# Side-chain replacements at a nanobody interface with a tRNA synthetase domain

The binder covered a mostly helical surface, mixing charged and nonpolar side chains, on a bacterial aminoacyl-tRNA synthetase class I anticodon-binding domain-containing protein. All structures and binding outcomes were computed rather than measured.

Target sequence: MIVKTLQERAKTIREMAEGAAFYFRETIEYDPKAAEKFLTADSAPLFDSLAERLTALEGFTEAEIEKVFNSIMEETGLKLGKIAQPVRVALTGTTISPGIFETMEALGKEATLGRLKAASKHAMGPAGA

Starting binder, a nanobody (VHH): QVQLQESGGGLVQPGGSLRLSCAASGSKVSADLMGWYRQPPGKQREWVATIYLKGLALYADSVKGRFAISRDNAKNTVYLQMNDLKPEDTAVYYCNAEFDDGYSWGQGTQVTVSS

Backbone model:
Amino acid sequence: MIVKTLQERAKTIREMAEGAAFYFRETIEYDPKAAEKFLTADSAPLFDSLAERLTALEGFTEAEIEKVFNSIMEETGLKLGKIAQPVRVALTGTTISPGIFETMEALGKEATLGRLKAASKHAMGPAGA
Amino acid sequence: QVQLQESGGGLVQPGGSLRLSCAASGSKVSADLMGWYRQPPGKQREWVATIYLKGLALYADSVKGRFAISRDNAKNTVYLQMNDLKPEDTAVYYCNAEFDDGYSWGQGTQVTVSS
């Protein structure tokens, strides 16, 4: 269950509603500066590789998602931030968000994969050119 | 500062092979990733292959099984072995490299596959 405490949630309902809006959007609008920096042509292969690995997961939990990120880090030599920041922009439109694994678990597999695919297409430029 | 120089392009018959090289100069550290892109005549630039610092290599579907990317970290150099070349592989091939502070792109090398 994502709800931590009702009292804490009640104190910041407006902030939580605004901060959680990306969970319910059909499509993600990207902050232009974040997209320019993180949704580059080189990000597309990373998104595609991540999506393939996530598709294979039977459970879509923080722990299992973290294992996927760790294996990518080991195989590429990239530090977590180099992977997580582009993914944050893909999933939420900005670089300012809660923990990336918690966000992905809360979004669920279908939404996460869809947003990774859309971000990959954005990073490569207009589709069907 | 960082400059990338491609070499190894040329004219080749279908079924032939070429090996492209791209060396980065002016960098004191190895690139986090290096890759190859190509721009076919009249088309947009498209991704071909990427290789990361620790050796993971990724390929576009159109070149899997025919192309092999590799890198020499001591020389900051990336290679693209292109086998079983087809006319649709005709393009200007660009290398790129990502360092902590940004991307560098080469000027391109022409590959022409023609009978």
């Amino acid at each position: 269950m994502i709800v931590k405490t009702l009292q804490e949630r009640a104190k910041t309902i407006r902030e939580m509603a605004e901060g959680a809006a990306f969970y319910f959007r059909e499509t993600i609008e990207y902050d232009p500066k974040a997209a320019e920096k993180f949704l580059t042509a080189d990000s597309a292969p990373l998104f595609d590789s991540l999506a393939e690995r996530l598709t294979a997961l039977e459970g879509f939990t923080e722990a299992e998602i973290e294992k996927v990120f760790n294996s990518i880090m080991e195989e590429t030599g990239l530090k977590l931030g180099k992977i997580a920041q582009p993914v944050r922009v893909a999933l939420t439109g900005t670089t300012i968000s809660p923990g990336i694994f918690e966000t992905m678990e809360a979004l669920g597999k279908e939404a996460t994969l869809g947003r990774l695919k859309a971000a990959s297409k954005h990073a490569m430029g207009p589709a069907g050119a | 500062q960082v400059q990338l120089q491609e070499s190894g392009g040329g004219l080749v018959q279908p079924g032939g092979s070429l090996r492209l090289s791209c060396a980065a100069s002016g960098s004191k550290v190895s690139a986090d990733l290096m890759g190859w892109y190509r721009q076919p005549p009249g088309k947009q630039r498209e991704w071909v292959a990427t290789i990361y610092l620790k050796g993971l290599a990724l390929y576009a579907d159109s070149v899997k099984g025919r192309f092999a990317i590799s890198r020499d970290n001591a020389k900051n150099t990336v290679y693209l072995q292109m086998n079983d070349l087809k006319p649709e592989d005709t393009a200007v091939y660009y290398c790129n490299a990502e360092f902590d502070d940004g991307y560098s792109w080469g000027q391109g090398t022409q590959v022409t596959v023609s009978s």

Residues were numbered sequentially along each chain, without an antibody numbering scheme. Each variant was made from and compared with the template, the best design up to that point.

## The CDR loops

With L to F installed at position 56 in CDR2, the binder was predicted to be inferior. The leucine had rested against target E75 and T76, whereas the variant could not be placed reliably. The rigid ring may have fitted this space poorly.

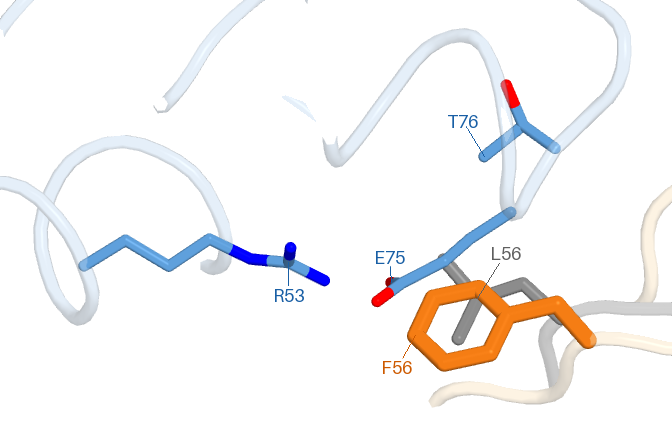
L to F at position 56 near target E75 and T76, with the old side chain gray, the new one orange and target residues blue. These views use one predicted model apiece and draw its polar contacts as dashes; only those that persist from model to model count as bonds in the text.

F to L at position 99 and Y to F at position 103, both in CDR3, together weakened predicted binding. Binder F99 had grazed target K82, and Y103 had lain against target T40. The variant's pose was uncertain, and neither replacement could be blamed individually.

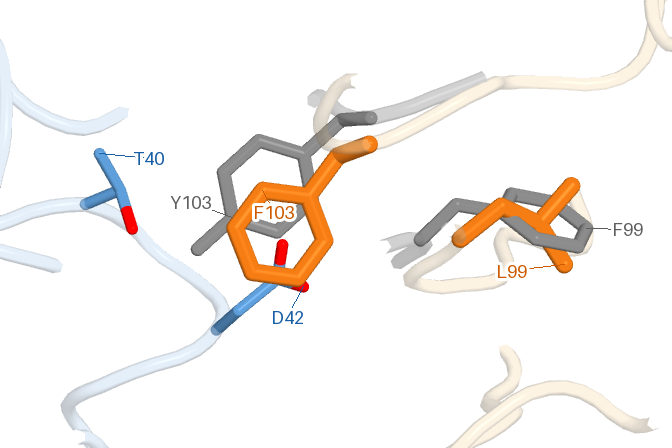
Y to F at position 103 and F to L at position 99, with target T40 and D42.

The next variant carried Y to Q at position 103, which helped predicted binding and entered the template. Glutamine only brushed target T40 and D42, and binder N96 lost its hydrogen bond to D42. A flexible polar group may have suited this polar spot, but the contacts did not explain the gain.

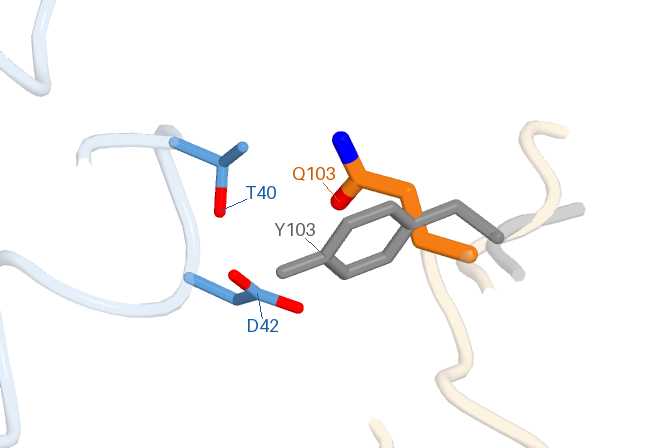
Y to Q at position 103, with target T40 and D42.

With Y in place of L at position 33 in CDR1, modelling gave an inferior binder. Tyrosine kept the leucine's packing against target D42 and added a hydrogen bond to it, while binder W105 lost contact with target A41. The new bond apparently did not offset the cost of accommodating the ring in this template.

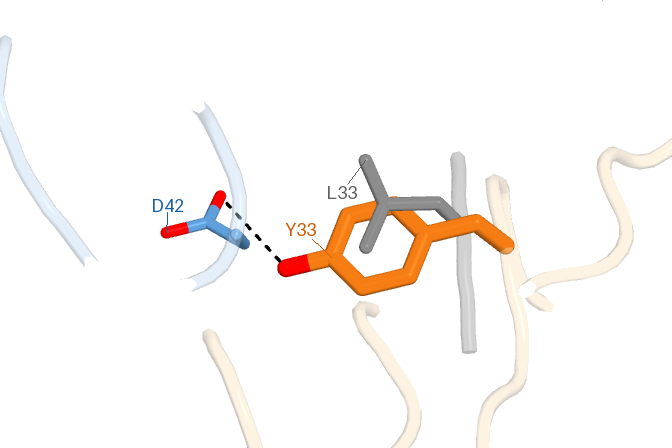
L to Y at position 33, with target D42.

## CDR2 and the neighbouring CDR1

L to S at position 58 greatly weakened computed binding. Leucine had covered target P45 and S49, and no dependable pose emerged with serine, a small polar residue.

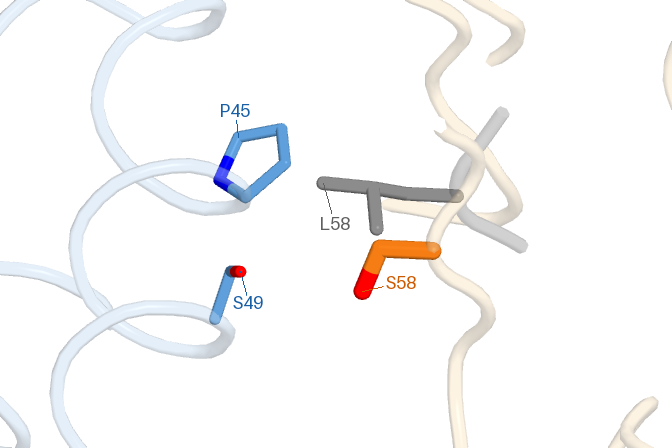
L to S at position 58, with target P45 and S49.

Another replacement there, L to G at position 58, made little predicted difference and was not retained. Glycine scarcely reached target P45, but other contacts shifted. Binder W47 met target A41, T50 met target D42, and Y52 hydrogen-bonded to the D42 backbone. Meanwhile, binder Y37 lost its contact with target M124 and its bond to the A41 backbone, and binder E98 lost its salt bridge to target K82. Removing the side chain entirely may have allowed a compensating fit that serine did not.

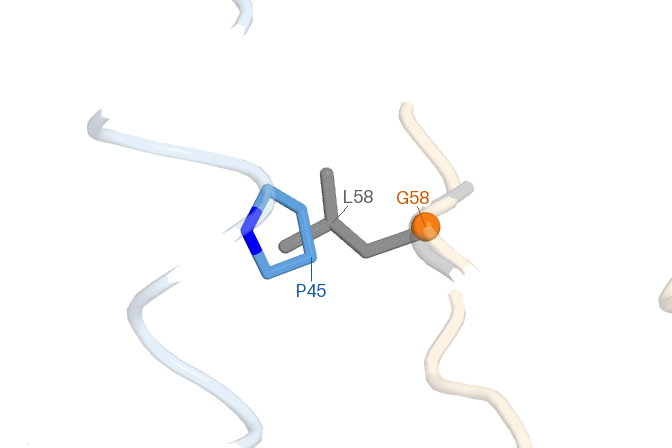
L to G at position 58 near target P45, with the old binder laid onto the new pose.

With L to N installed at position 56, the predicted binder was far inferior, and its placement was unresolved. Asparagine is close to leucine in size but polar, suggesting that the contact with target E75 and T76 depended on nonpolar character.

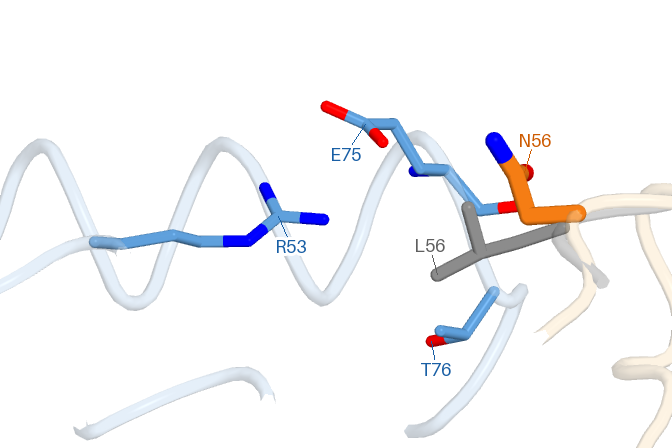
L to N at position 56 near target E75 and T76, with the variant laid onto the earlier pose.

D to S at position 32 in CDR1 left predicted binding about the same, and the template kept aspartate. Serine gave up the salt bridge to target K82 and reduced the contact with target L78 to a light touch. That ion pair therefore seemed dispensable in this template.

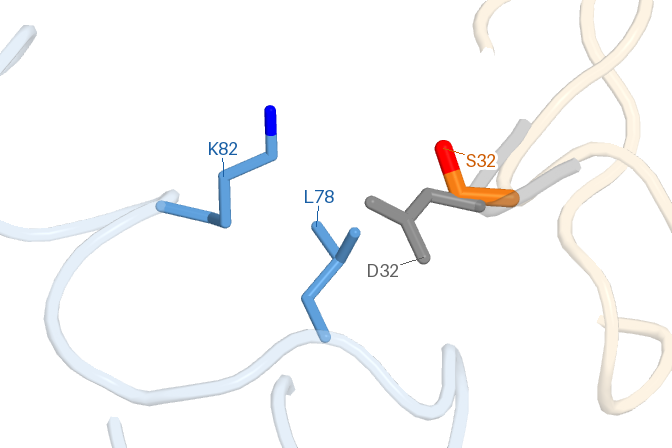
D to S at position 32, with target L78 and K82.

One variant combined K to G at position 54 with L to G at position 58. It helped predicted binding greatly and became the template. Binder G54 kept the backbone hydrogen bond to target T76 while shedding the lysine's packing against T76 and G77. As with G58 alone, binder W47 gained contact with target A41, and T50 and Y52 with target D42, while Y37 lost its hold on target A41 and M124.

Because G58 alone had been neutral, the gain required G54, although whether G54 sufficed was untested. Glycine's conformational freedom may have let CDR2 settle against the target backbone.

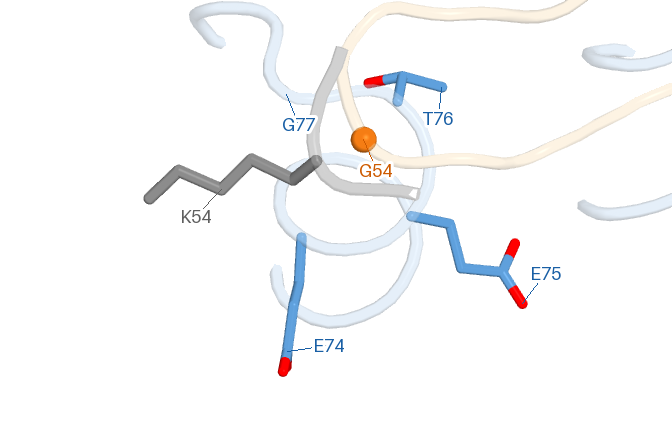
K to G at position 54, with target E74, E75, T76 and G77.

With L to R installed at position 56, the binder was expected to be far inferior. In this template, leucine lay against target P45, S49 and E75 and formed a backbone hydrogen bond with E75. Arginine yielded no trustworthy pose despite the nearby acid. Together with the phenylalanine and asparagine results, this suggested a preference for a medium-sized aliphatic group.

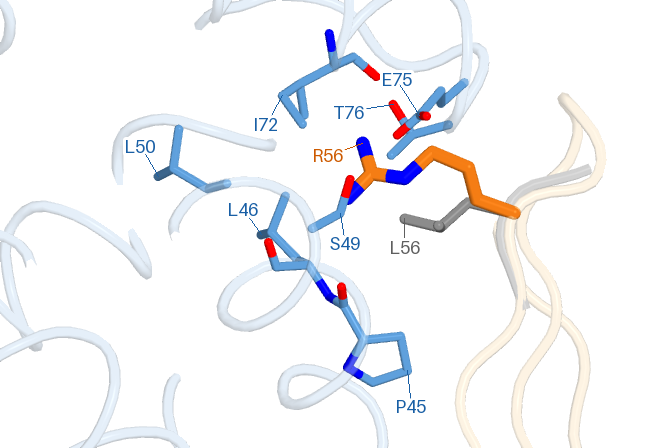
L to R at position 56 near target P45, S49 and E75, with the variant laid onto the earlier pose.

D to T at position 32 and F to R at position 99 together sharply weakened modelled binding, leaving the pose in doubt. Binder D32 had contacted target L78 and paired with K82, which F99 had just reached. Removing an acid and adding a base near that lysine could have caused repulsion, but the two effects were not separated.

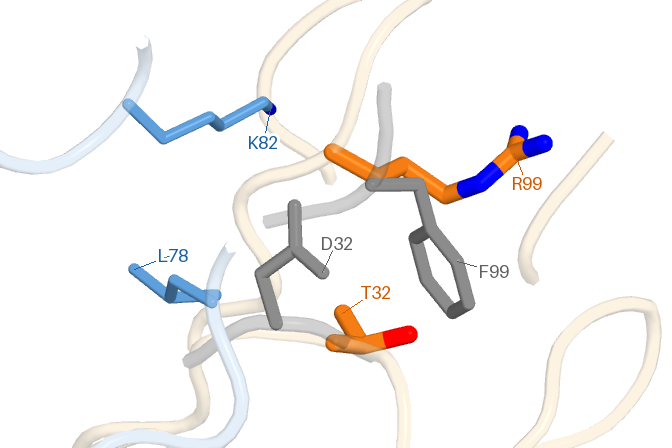
D to T at position 32 and F to R at position 99 near target L78 and K82, with the variant laid onto the earlier pose.

## The CDR2 turn and its flank

In the turn, G to Y at position 54 was paired with G to N at position 55, which hurt predicted binding greatly. Y54 lay against target E75 and G77, and its backbone bond moved from T76 to E75. Binder positions 55 and 56 both lost their backbone bonds to E75. New packing of binder Y52 on target L46 and binder L56 on target T76 did not compensate, suggesting that the original backbone pairing mattered more.

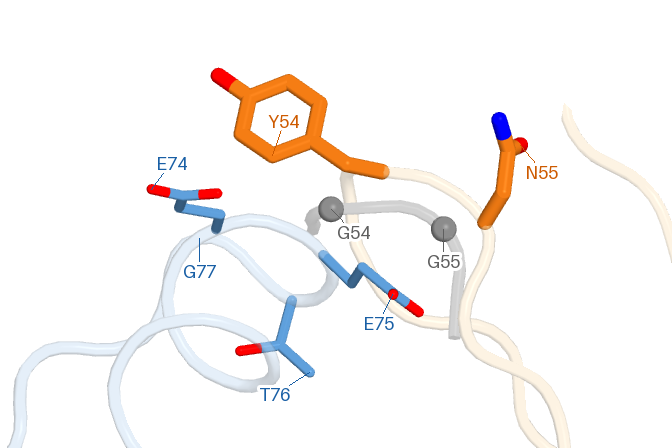
G to Y at position 54 and G to N at position 55, with target E74, E75, T76 and G77.

With Y to I installed at position 52, the computed binder was far inferior and had no well-defined pose. Tyrosine had spanned the site, hydrogen-bonding to the backbone of target D42 while resting on T76 and L78. Isoleucine lacks both the reach and the hydroxyl for that role.

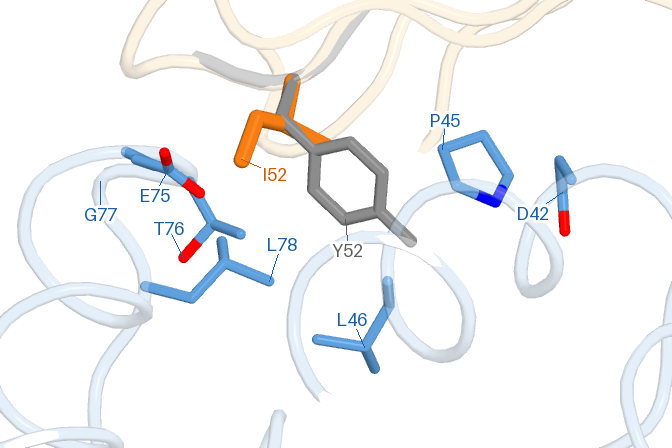
Y to I at position 52 near target D42, T76 and L78, with the variant laid onto the earlier pose.

Y to W at position 52 also greatly weakened predicted binding, again without a reliable placement. Aromatic character was evidently not enough, perhaps because tryptophan is wider and holds its hydrogen-bond donor elsewhere.

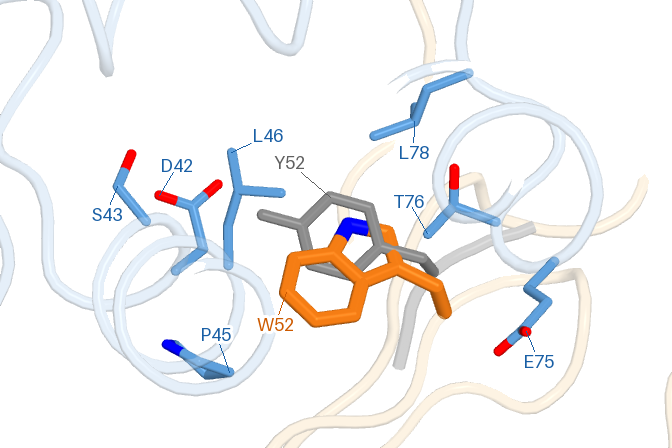
Y to W at position 52, with target D42, T76 and L78.

## The face over target D42 and P45

L to Y at position 33 was revisited on the template carrying G54 and G58. It helped predicted binding greatly and was carried forward. Tyrosine lay against target D42, as leucine had, this time without a hydrogen bond. However, binder T50 gained a hydrogen bond to D42, Y37 packed against it, and the like-charged binder E98 was no longer close to it. Binder D32 also gained packing with target K82. The contrast with the earlier result suggested that the glycines had created a fit in which the ring helped enclose D42.

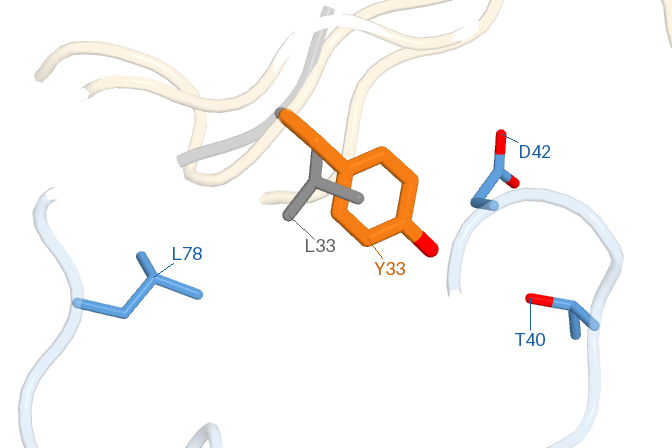
L to Y at position 33, with target T40, D42 and L78.

With T to D installed at position 50 in CDR2, the binder was predicted to be far inferior, with an indeterminate pose. Threonine had touched and hydrogen-bonded to target D42. Aspartate probably replaced that bond with repulsion between carboxylates.

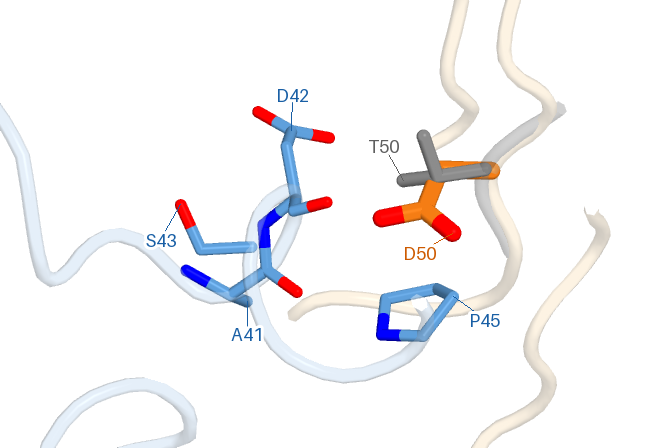
T to D at position 50 near target D42, with the variant laid onto the earlier pose.

G to Y at position 58 severely weakened predicted binding, and no convincing complex was obtained. Glycine had made only slight contact with target P45, but the fit adopted without a side chain there may have left no room for a ring.

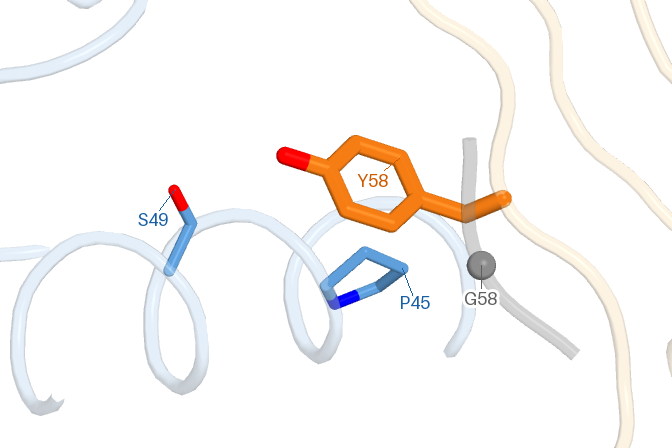
G to Y at position 58, with target P45 and S49.

## The resulting interface

The best design carried L to Y at position 33, K to G at 54, L to G at 58 and Y to Q at 103. Its interface was modelled with confidence, and its predicted binding was far better than that of the starting binder.

Final sequence: QVQLQESGGGLVQPGGSLRLSCAASGSKVSADYMGWYRQPPGKQREWVATIYLGGLAGYADSVKGRFAISRDNAKNTVYLQMNDLKPEDTAVYYCNAEFDDGQSWGQGTQVTVSS

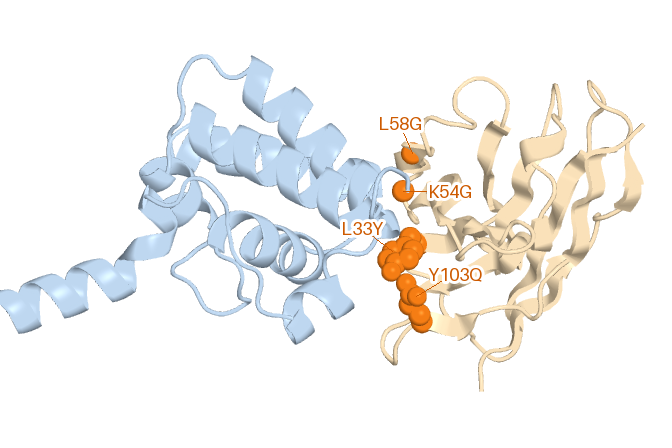
The final complex, with the target pale blue, the binder pale orange and side chains that differ from the start as orange spheres.

The predictions favored surrounding target D42 with neutral polar and aromatic groups: binder Y37, T50 and N96 as hydrogen-bond partners, Y52 reaching its backbone, and Y33 packed alongside once the glycines were present. They also favored backbone pairing of binder residues 53 to 56 with target E75 and T76, with glycines at 54 and 55. Binder W47 and L56 supplied nonpolar cover for target P45, and glutamine was preferred to tyrosine at binder position 103. Binder D32 and D100 paired with target K82, although serine had been tolerated at 32 in an earlier template.

The predictions disfavored an acid at binder position 50, isoleucine or tryptophan at 52, side chains added at 54 and 55 together, aromatic, polar or charged replacements for L56, and serine or tyrosine at 58.